User: A lone phenylalanine sits among the acidic and aliphatic residues of this mostly β-strand site on the Lachnospiraceae sporulation protein YabP. What suits an antibody Fv here?

Target: MEEQRQRAKPHKVMLDKRAHAMISGVQEVVSFDEKEVILETEQGTLTIKGEDLKVSRLTVEQGEVDIGGRMDSFVYSESRGRKAQGESFLGRLFK

Starting Fv: VH: EVQLQQSGAELVRPGASVKLSCTTSGFPIKKYNIHWVKQRPEQGLEWIGRLLTRIGRAKYDPKFQGKATITVDTSSNTAYLHLSSLTSEDTAVYYCDGYRFLNMVDYWGPGTSVTVSS VL: DIVMTQSPSSLTVTTGEKVTMTCKSSQSLDSSFEGIYLLTWYQQKPGQSPKLLIYWASRRASGVPDRFTGSGSGTDFTLSISGVQAEDLAVYYCQNNLGSPWTFGAGTKLELK

Here is the predicted structure of the unmutated complex.
Amino acid sequence: MEEQRQRAKPHKVMLDKRAHAMISGVQEVVSFDEKEVILETEQGTLTIKGEDLKVSRLTVEQGEVDIGGRMDSFVYSESRGRKAQGESFLGRLFK
Amino acid sequence: EVQLQQSGAELVRPGASVKLSCTTSGFPIKKYNIHWVKQRPEQGLEWIGRLLTRIGRAKYDPKFQGKATITVDTSSNTAYLHLSSLTSEDTAVYYCDGYRFLNMVDYWGPGTSVTVSS
Amino acid sequence: DIVMTQSPSSLTVTTGEKVTMTCKSSQSLDSSFEGIYLLTWYQQKPGQSPKLLIYWASRRASGVPDRFTGSGSGTDFTLSISGVQAEDLAVYYCQNNLGSPWTFGAGTKLELK
């Protein structure tokens, strides 16, 4: 039988007191600083915003990232390349 | 197999603009951040900026703000470096570099020579 | 900007010798990732593109021979080549990957007698 589907860790986020996040199923760290962490996951691009963000643990082989700090939002998005795929929801509200 | 290809040499006049391209083969460009690096003749390396291709966000060295613009077309696996208002200081080889953090893989293109002559 | 200072600017050695070069950053390259220093070493041979040698200060990139060793922490980093070979003739650059811009050092040129 194939094992390809079982080799990738499932994506999960556990958030404790908005101060610690344990994240699995991470495929890449796209960008990181004290206010914003951007991760590639099997469930899409995850943008985490906050203050004093720090990575307390990173397991490269397991795709696990633990983040400390104050976390304000967790937002998933898909790639947006062209205007045909773009969204202008705020602009439409004023028209 | 896995390679970055860059556009051919450019000979341009001062004040003109040029658009350099960097195309991936063997992997989707959107899986990598794309960096651009300048090297003037017989000199060291200068980081110009990078594009987070997944989300379309670029960041530049302040000395290249207004000079350089980095874009990507993921459907053609091609990143671009646009240089404006060329001067002799822009004569250099320009490299593209495909970068991933977790497994720390980077692929450099062969470079594109730009010569600005008055 | 983080200033990267490499020394010496050039080295002349014979094959088989051990070579050590340094890279000093104007501020710590400790990352938010515990135990990872965001410092990269590149090798650029004459007429070629730069090639990744060492990442995160001490990890060898795929295909890099064991004679290349990166070490250091904080602001002080070292690249060592044990048993220099003729093919190691190059300029070696360090690069900060912590803060934008991702500045390079001026390079250390390795020459063989």

Reply: The heavy chain (HC) meets the target around Glu28, Val30 and Glu40, while the light chain (LC) covers target Phe32, Val55 and Leu58. Numbering is sequential along each chain, and residues without HC or LC are the target's. All structures and outcomes here are model predictions, plausible but untested by experiment.

User: The first variant pairs HC p.Val105Ile with LC p.Ser32Leu. HC Val105 has no stable contact; LC Ser32 touches Lys54 and shares a backbone hydrogen bond with Val55. Is affinity enhanced over the start?

Reply: Yes, predicted affinity is enhanced, making this the running best. LC Leu32 keeps those contacts and, in a shifted pose, adds packing against target Phe32, Asp33 and Val55. Burying more nonpolar surface probably helps, though HC Ile105, still off the interface, could contribute.

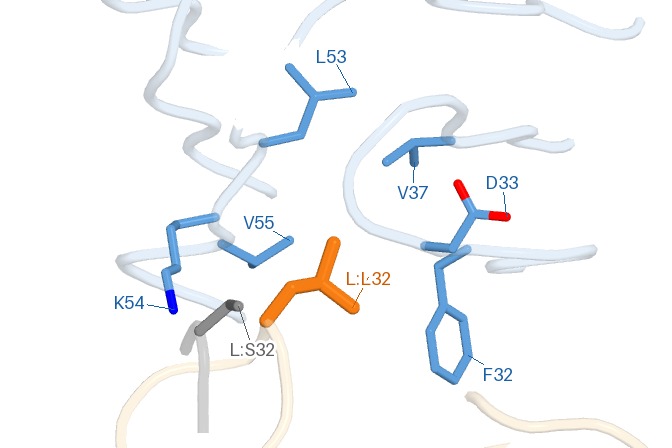
LC p.Ser32Leu near target Phe32, Asp33 and Val55, with the old side chain gray, the new orange and target residues blue. Throughout, dashed lines are the polar contacts of just the one model drawn; some don't hold up in repeat predictions, and the text doesn't count them.

User: HC Leu52 rests on Val30 and Ser31. HC Arg100 bonds to Gln27's backbone, touches Glu28 and pairs with Glu40. Would I regret ordering HC p.Leu52Tyr with HC p.Arg100His?

Reply: Probably; predicted binding gets far worse. HC Tyr52 keeps the same partners, but HC His100 engages only Glu28. The shorter, mostly neutral histidine likely cannot replace arginine's salt bridge, although the tyrosine may share the blame.

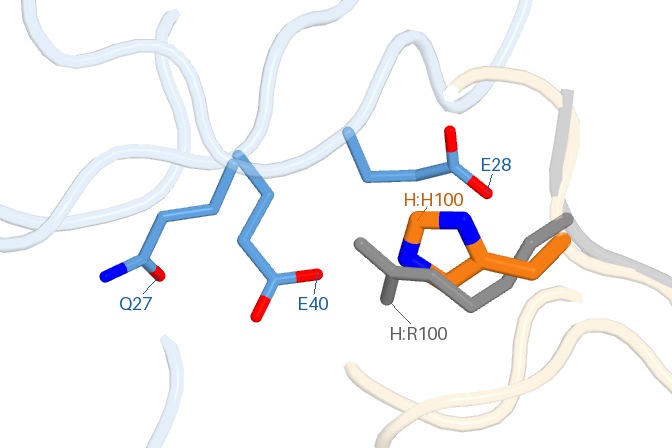
HC p.Arg100His beside target Gln27, Glu28 and Glu40.

User: HC Asn33 hydrogen-bonds to Val30's backbone, and LC Leu32 spans target Phe32 and Val55. Does HC p.Asn33Asp with LC p.Leu32Ser leave binding unchanged?

Reply: No, modelled binding drops sharply. HC Asp33 only grazes Val30, LC Ser32 retains just its backbone bond, and HC Arg100 loses Glu40. Removing both an amide hydrogen-bond donor and leucine's packing plausibly explains it.

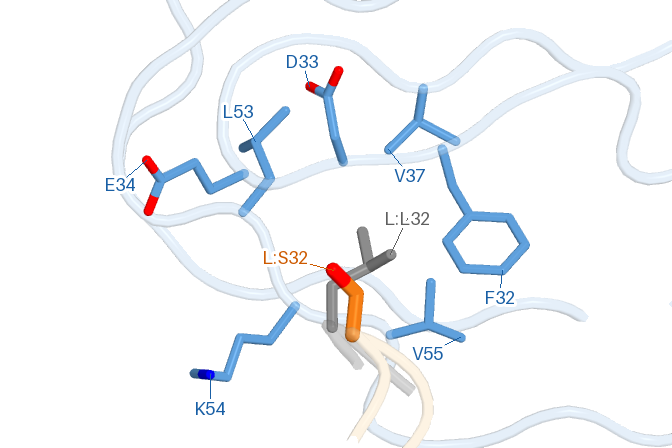
LC p.Leu32Ser near target Phe32, Lys54 and Val55.

User: HC Leu102 contacts Glu28, Leu58 and Val60; LC Phe33 contacts target Val29, Phe32, Val55 and Leu58. Is HC p.Leu102Ile with LC p.Phe33Tyr worse than the running best?

Reply: Yes, it is predicted to bind worse. HC Ile102 trades Val60 for Val29, while LC Tyr33 loses target Val29 and Phe32. This greasy patch may dislike the hydroxyl, the altered branching, or both.

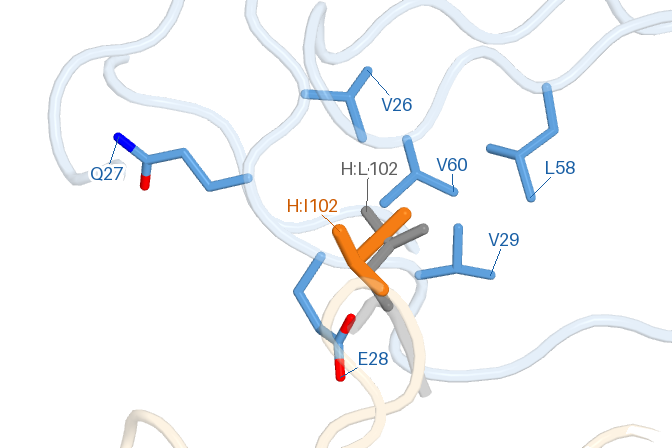
HC p.Leu102Ile among target Glu28, Val29, Leu58 and Val60.

User: HC Leu51 has no lasting contact, while HC Arg57 forms a salt bridge with Glu36. Does HC p.Leu51Ser with HC p.Arg57Tyr enhance affinity?

Reply: No, computed affinity is greatly diminished. HC Tyr57 merely brushes Glu36 and Ile38. Despite new contacts nearby, losing the charge pair probably hurts, and serine might also weaken the loop's internal support.

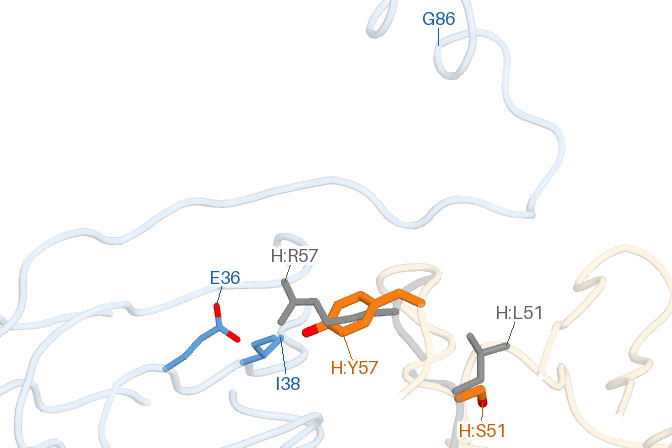
HC p.Arg57Tyr and HC p.Leu51Ser with target Glu36 and Ile38.

User: HC Ile55's backbone bonds to Gln85, and LC Leu32 still spans target Phe32 and Val55. Would I regret HC p.Ile55Pro with LC p.Leu32Pro?

Reply: Probably; expected binding gets worse. HC Pro55 loses the Gln85 bond. LC Pro32 keeps its Val55 bond but packs against only target Phe32. Proline's short, rigid ring may fit either loop poorly.

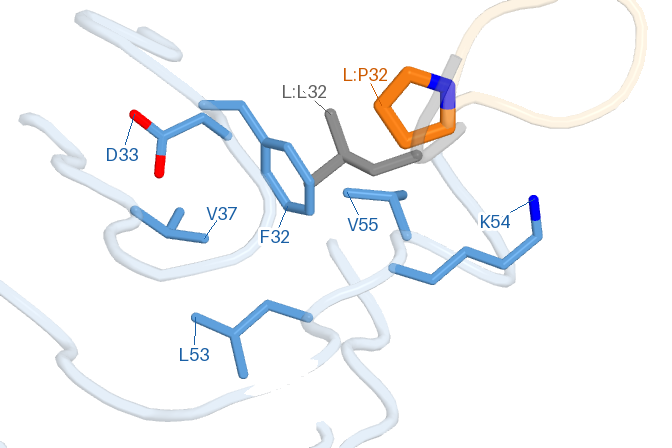
LC p.Leu32Pro near target Phe32, Lys54 and Val55.

User: Neither HC Lys30 nor LC Ser31 touches the target consistently. Does HC p.Lys30Arg with LC p.Ser31Gly leave binding unchanged?

Reply: No, predicted binding goes up, and both changes carry forward. HC Arg30 makes no stable contact, LC Gly31 skims Lys54, and neighbouring LC residues lose some packing as the pose shifts. The contacts do not explain this gain.

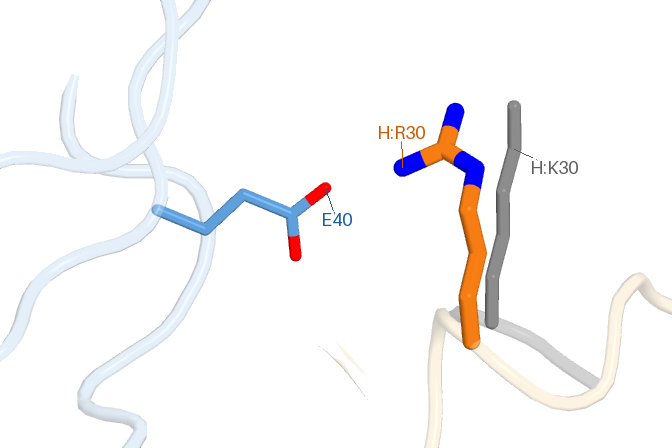
HC p.Lys30Arg with target Glu40.

User: HC Phe101 lies against target Val29 and Phe32; LC Leu32 now touches target Phe32, Asp33 and Glu34. Is HC p.Phe101Trp with LC p.Leu32Asp worse than the running best?

Reply: Yes, far worse in the model. Both keep their backbone bonds, but HC Trp101 exchanges target Phe32 for Leu58, and LC Asp32 sits against target Phe32 and Asp33. Charge repulsion is a likely cost, and tryptophan's bulk a possible one.

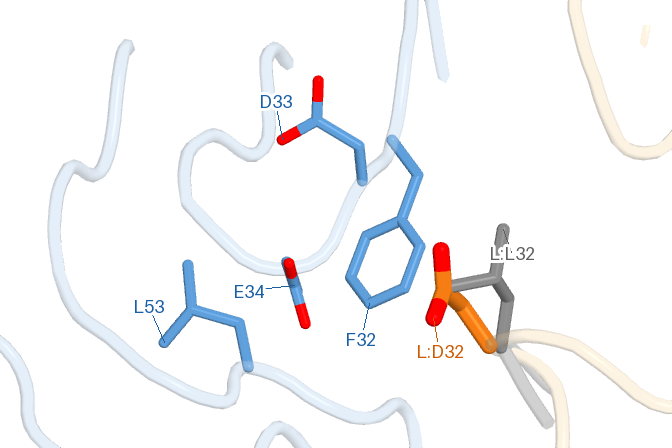
LC p.Leu32Asp near target Phe32, Asp33 and Glu34, with the old binder overlaid on the new pose.

User: HC Lys31 pairs with Glu40, and LC Leu32 lies along target Phe32 to Glu34. Does HC p.Lys31Asp with LC p.Leu32Phe enhance affinity?

Reply: No, predicted affinity is comparable, so the running best stands. LC Phe32 extends its packing to Val37, Leu53, Lys54 and Val55, while HC Asp31 puts a negative charge near Glu40. These effects may cancel, or both may be small.

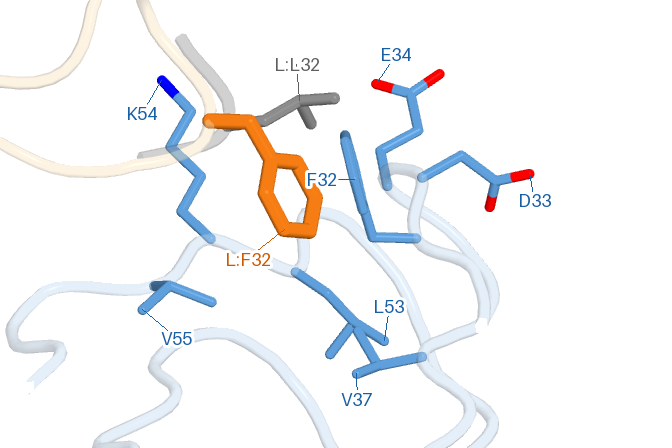
LC p.Leu32Phe among target Phe32, Val37, Leu53 and Val55.

User: HC Arg30 has no regular partner; HC Asn33 bonds to Val30's backbone. Would I regret HC p.Arg30Pro with HC p.Asn33Asp?

Reply: Probably; computed binding gets much worse. The Val30 bond disappears, and HC Lys31 and HC Leu52 lose their contacts. Both variants carrying HC Asp33 fare badly, suggesting the amide matters, though neither tests it alone.

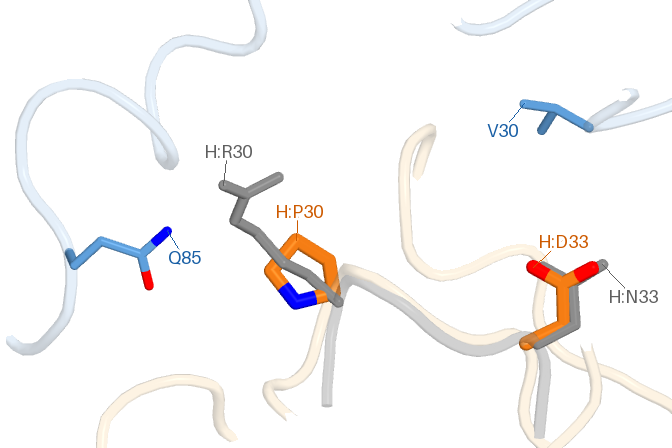
HC p.Arg30Pro and HC p.Asn33Asp with target Val30 and Gln85, the old binder overlaid on the new pose.

User: LC Leu32 borders target Phe32. LC Glu34 pairs with Lys54, touches Ser56 and bonds to Val55's backbone. Does LC p.Leu32Phe with LC p.Glu34Pro leave binding unchanged?

Reply: No, modelled binding goes up, giving a new running best. LC Phe32 again reaches Val37 and Leu53. LC Pro34 rests on Val55 and Ser56, giving up the salt bridge and backbone bond. Broader hydrophobic packing, perhaps with a stiffer loop, seems to outweigh those losses.

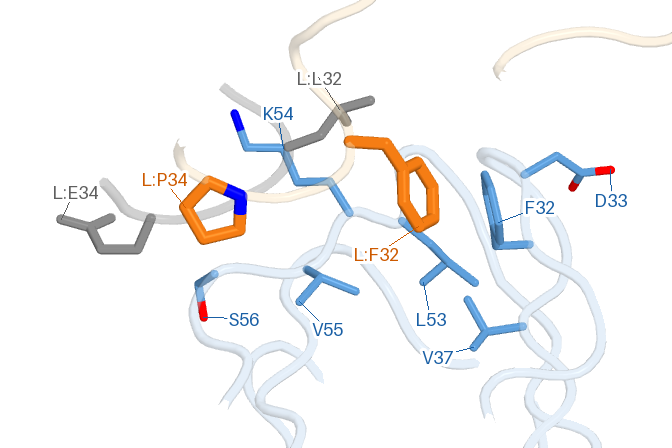
LC p.Leu32Phe and LC p.Glu34Pro near target Phe32, Val37, Leu53, Val55 and Ser56.

User: HC Lys31 still pairs with Glu40, and HC Gly56 has no persistent contact. Is HC p.Lys31Asp with HC p.Gly56Asn worse than the running best?

Reply: No, they are comparable in predicted binding, and neither change is kept. Neither new residue engages the target, so this salt bridge appears dispensable.

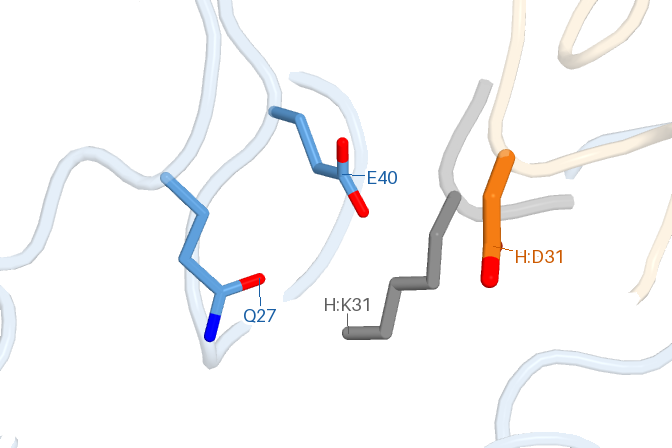
HC p.Lys31Asp with target Gln27 and Glu40.

User: HC Pro28 lacks a stable contact, and LC Leu98 just grazes target Phe32. Does HC p.Pro28Thr with LC p.Leu98Tyr enhance affinity?

Reply: No, expected affinity is comparable, and the running best stays. HC Thr28 finds no partner and LC Tyr98 makes the same glancing contact, so both positions seem peripheral.

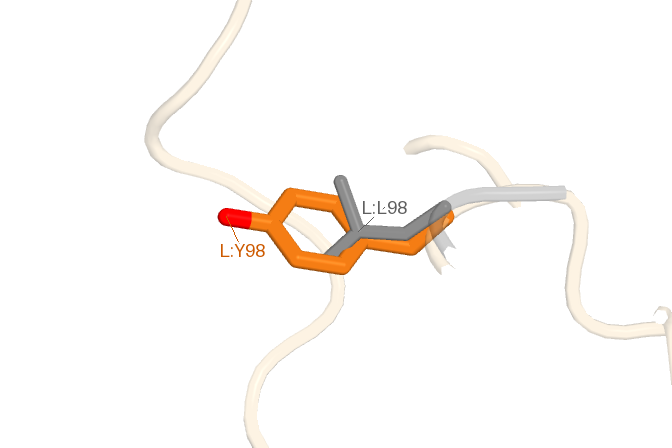
LC p.Leu98Tyr, with no target residue close enough to draw.

User: HC Arg54 leans on Val30 and forms a salt bridge with Glu40. Would I regret HC p.Arg54Val with LC p.Leu98Tyr?

Reply: Not really; predicted binding is about the same, though the variant is not adopted. HC Val54 keeps only Val30, and LC Tyr98 has no steady partner. Glu40 may be adequately served by its other positive neighbours.

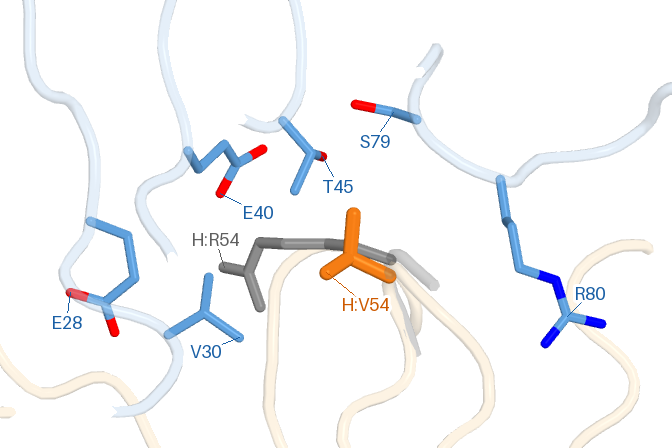
HC p.Arg54Val near target Glu28, Val30 and Glu40.

User: HC Ile55 skims Ile38, Thr45 and Ser77; HC Leu102 nestles among Val26, Glu28, Leu58 and Val60. Does HC p.Ile55Phe with HC p.Leu102Val leave binding unchanged?

Reply: No, computed binding falls steeply. HC Val102 gains Val29 but loses Val26 and Leu58. HC Phe55 settles against Ile38 and Thr45, while HC Leu52 loses Val30. Valine may be too short, or phenylalanine may disturb its loop.

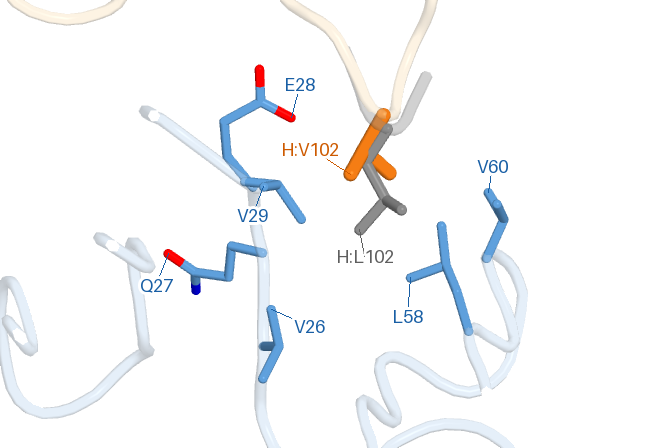
HC p.Leu102Val among target Val26, Glu28, Leu58 and Val60.

User: Which design is best overall?

Reply: The one carrying HC p.Lys30Arg, HC p.Val105Ile, LC p.Ser31Gly, LC p.Ser32Phe and LC p.Glu34Pro. It is predicted to bind far better than the start, with a confidently modelled interface.

Final Fv: VH: EVQLQQSGAELVRPGASVKLSCTTSGFPIRKYNIHWVKQRPEQGLEWIGRLLTRIGRAKYDPKFQGKATITVDTSSNTAYLHLSSLTSEDTAVYYCDGYRFLNMIDYWGPGTSVTVSS VL: DIVMTQSPSSLTVTTGEKVTMTCKSSQSLDGFFPGIYLLTWYQQKPGQSPKLLIYWASRRASGVPDRFTGSGSGTDFTLSISGVQAEDLAVYYCQNNLGSPWTFGAGTKLELK

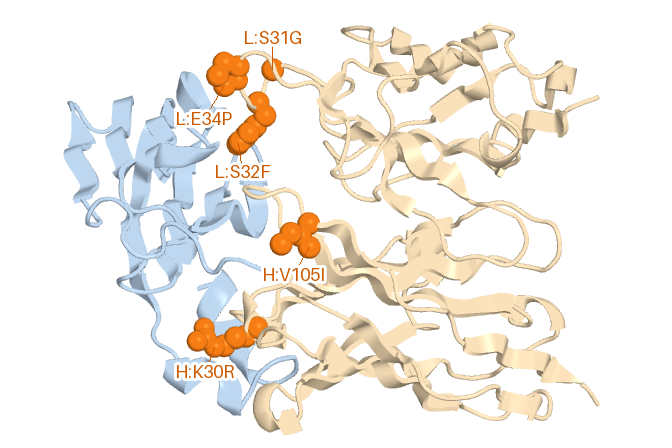
The final complex, with the target pale blue, the binder pale orange and side chains that differ from the start as orange spheres.

User: What does this target want from a binder?

Reply: The predictions favor hydrophobic side chains over its nonpolar strand surface: LC Phe32 reaching Val37 and Leu53, LC Phe33 and HC Phe101 against target Phe32, and HC Leu102 reaching Leu58 and Val60. Backbone bonds to Glu28 and Val55 anchor those loops. They also favor an amide at HC Asn33 for Val30's backbone, and long positive side chains at HC Arg57 and HC Arg100 for Glu36 and Glu40. The charge of either HC Lys31 or HC Arg54 looks optional.

Because the changes come in pairs, individual roles remain inferences. Still, the predictions argue against aspartate at HC position 33, small or acidic residues at LC position 32, β-branched residues at HC position 102, and replacing HC Arg57 or HC Arg100.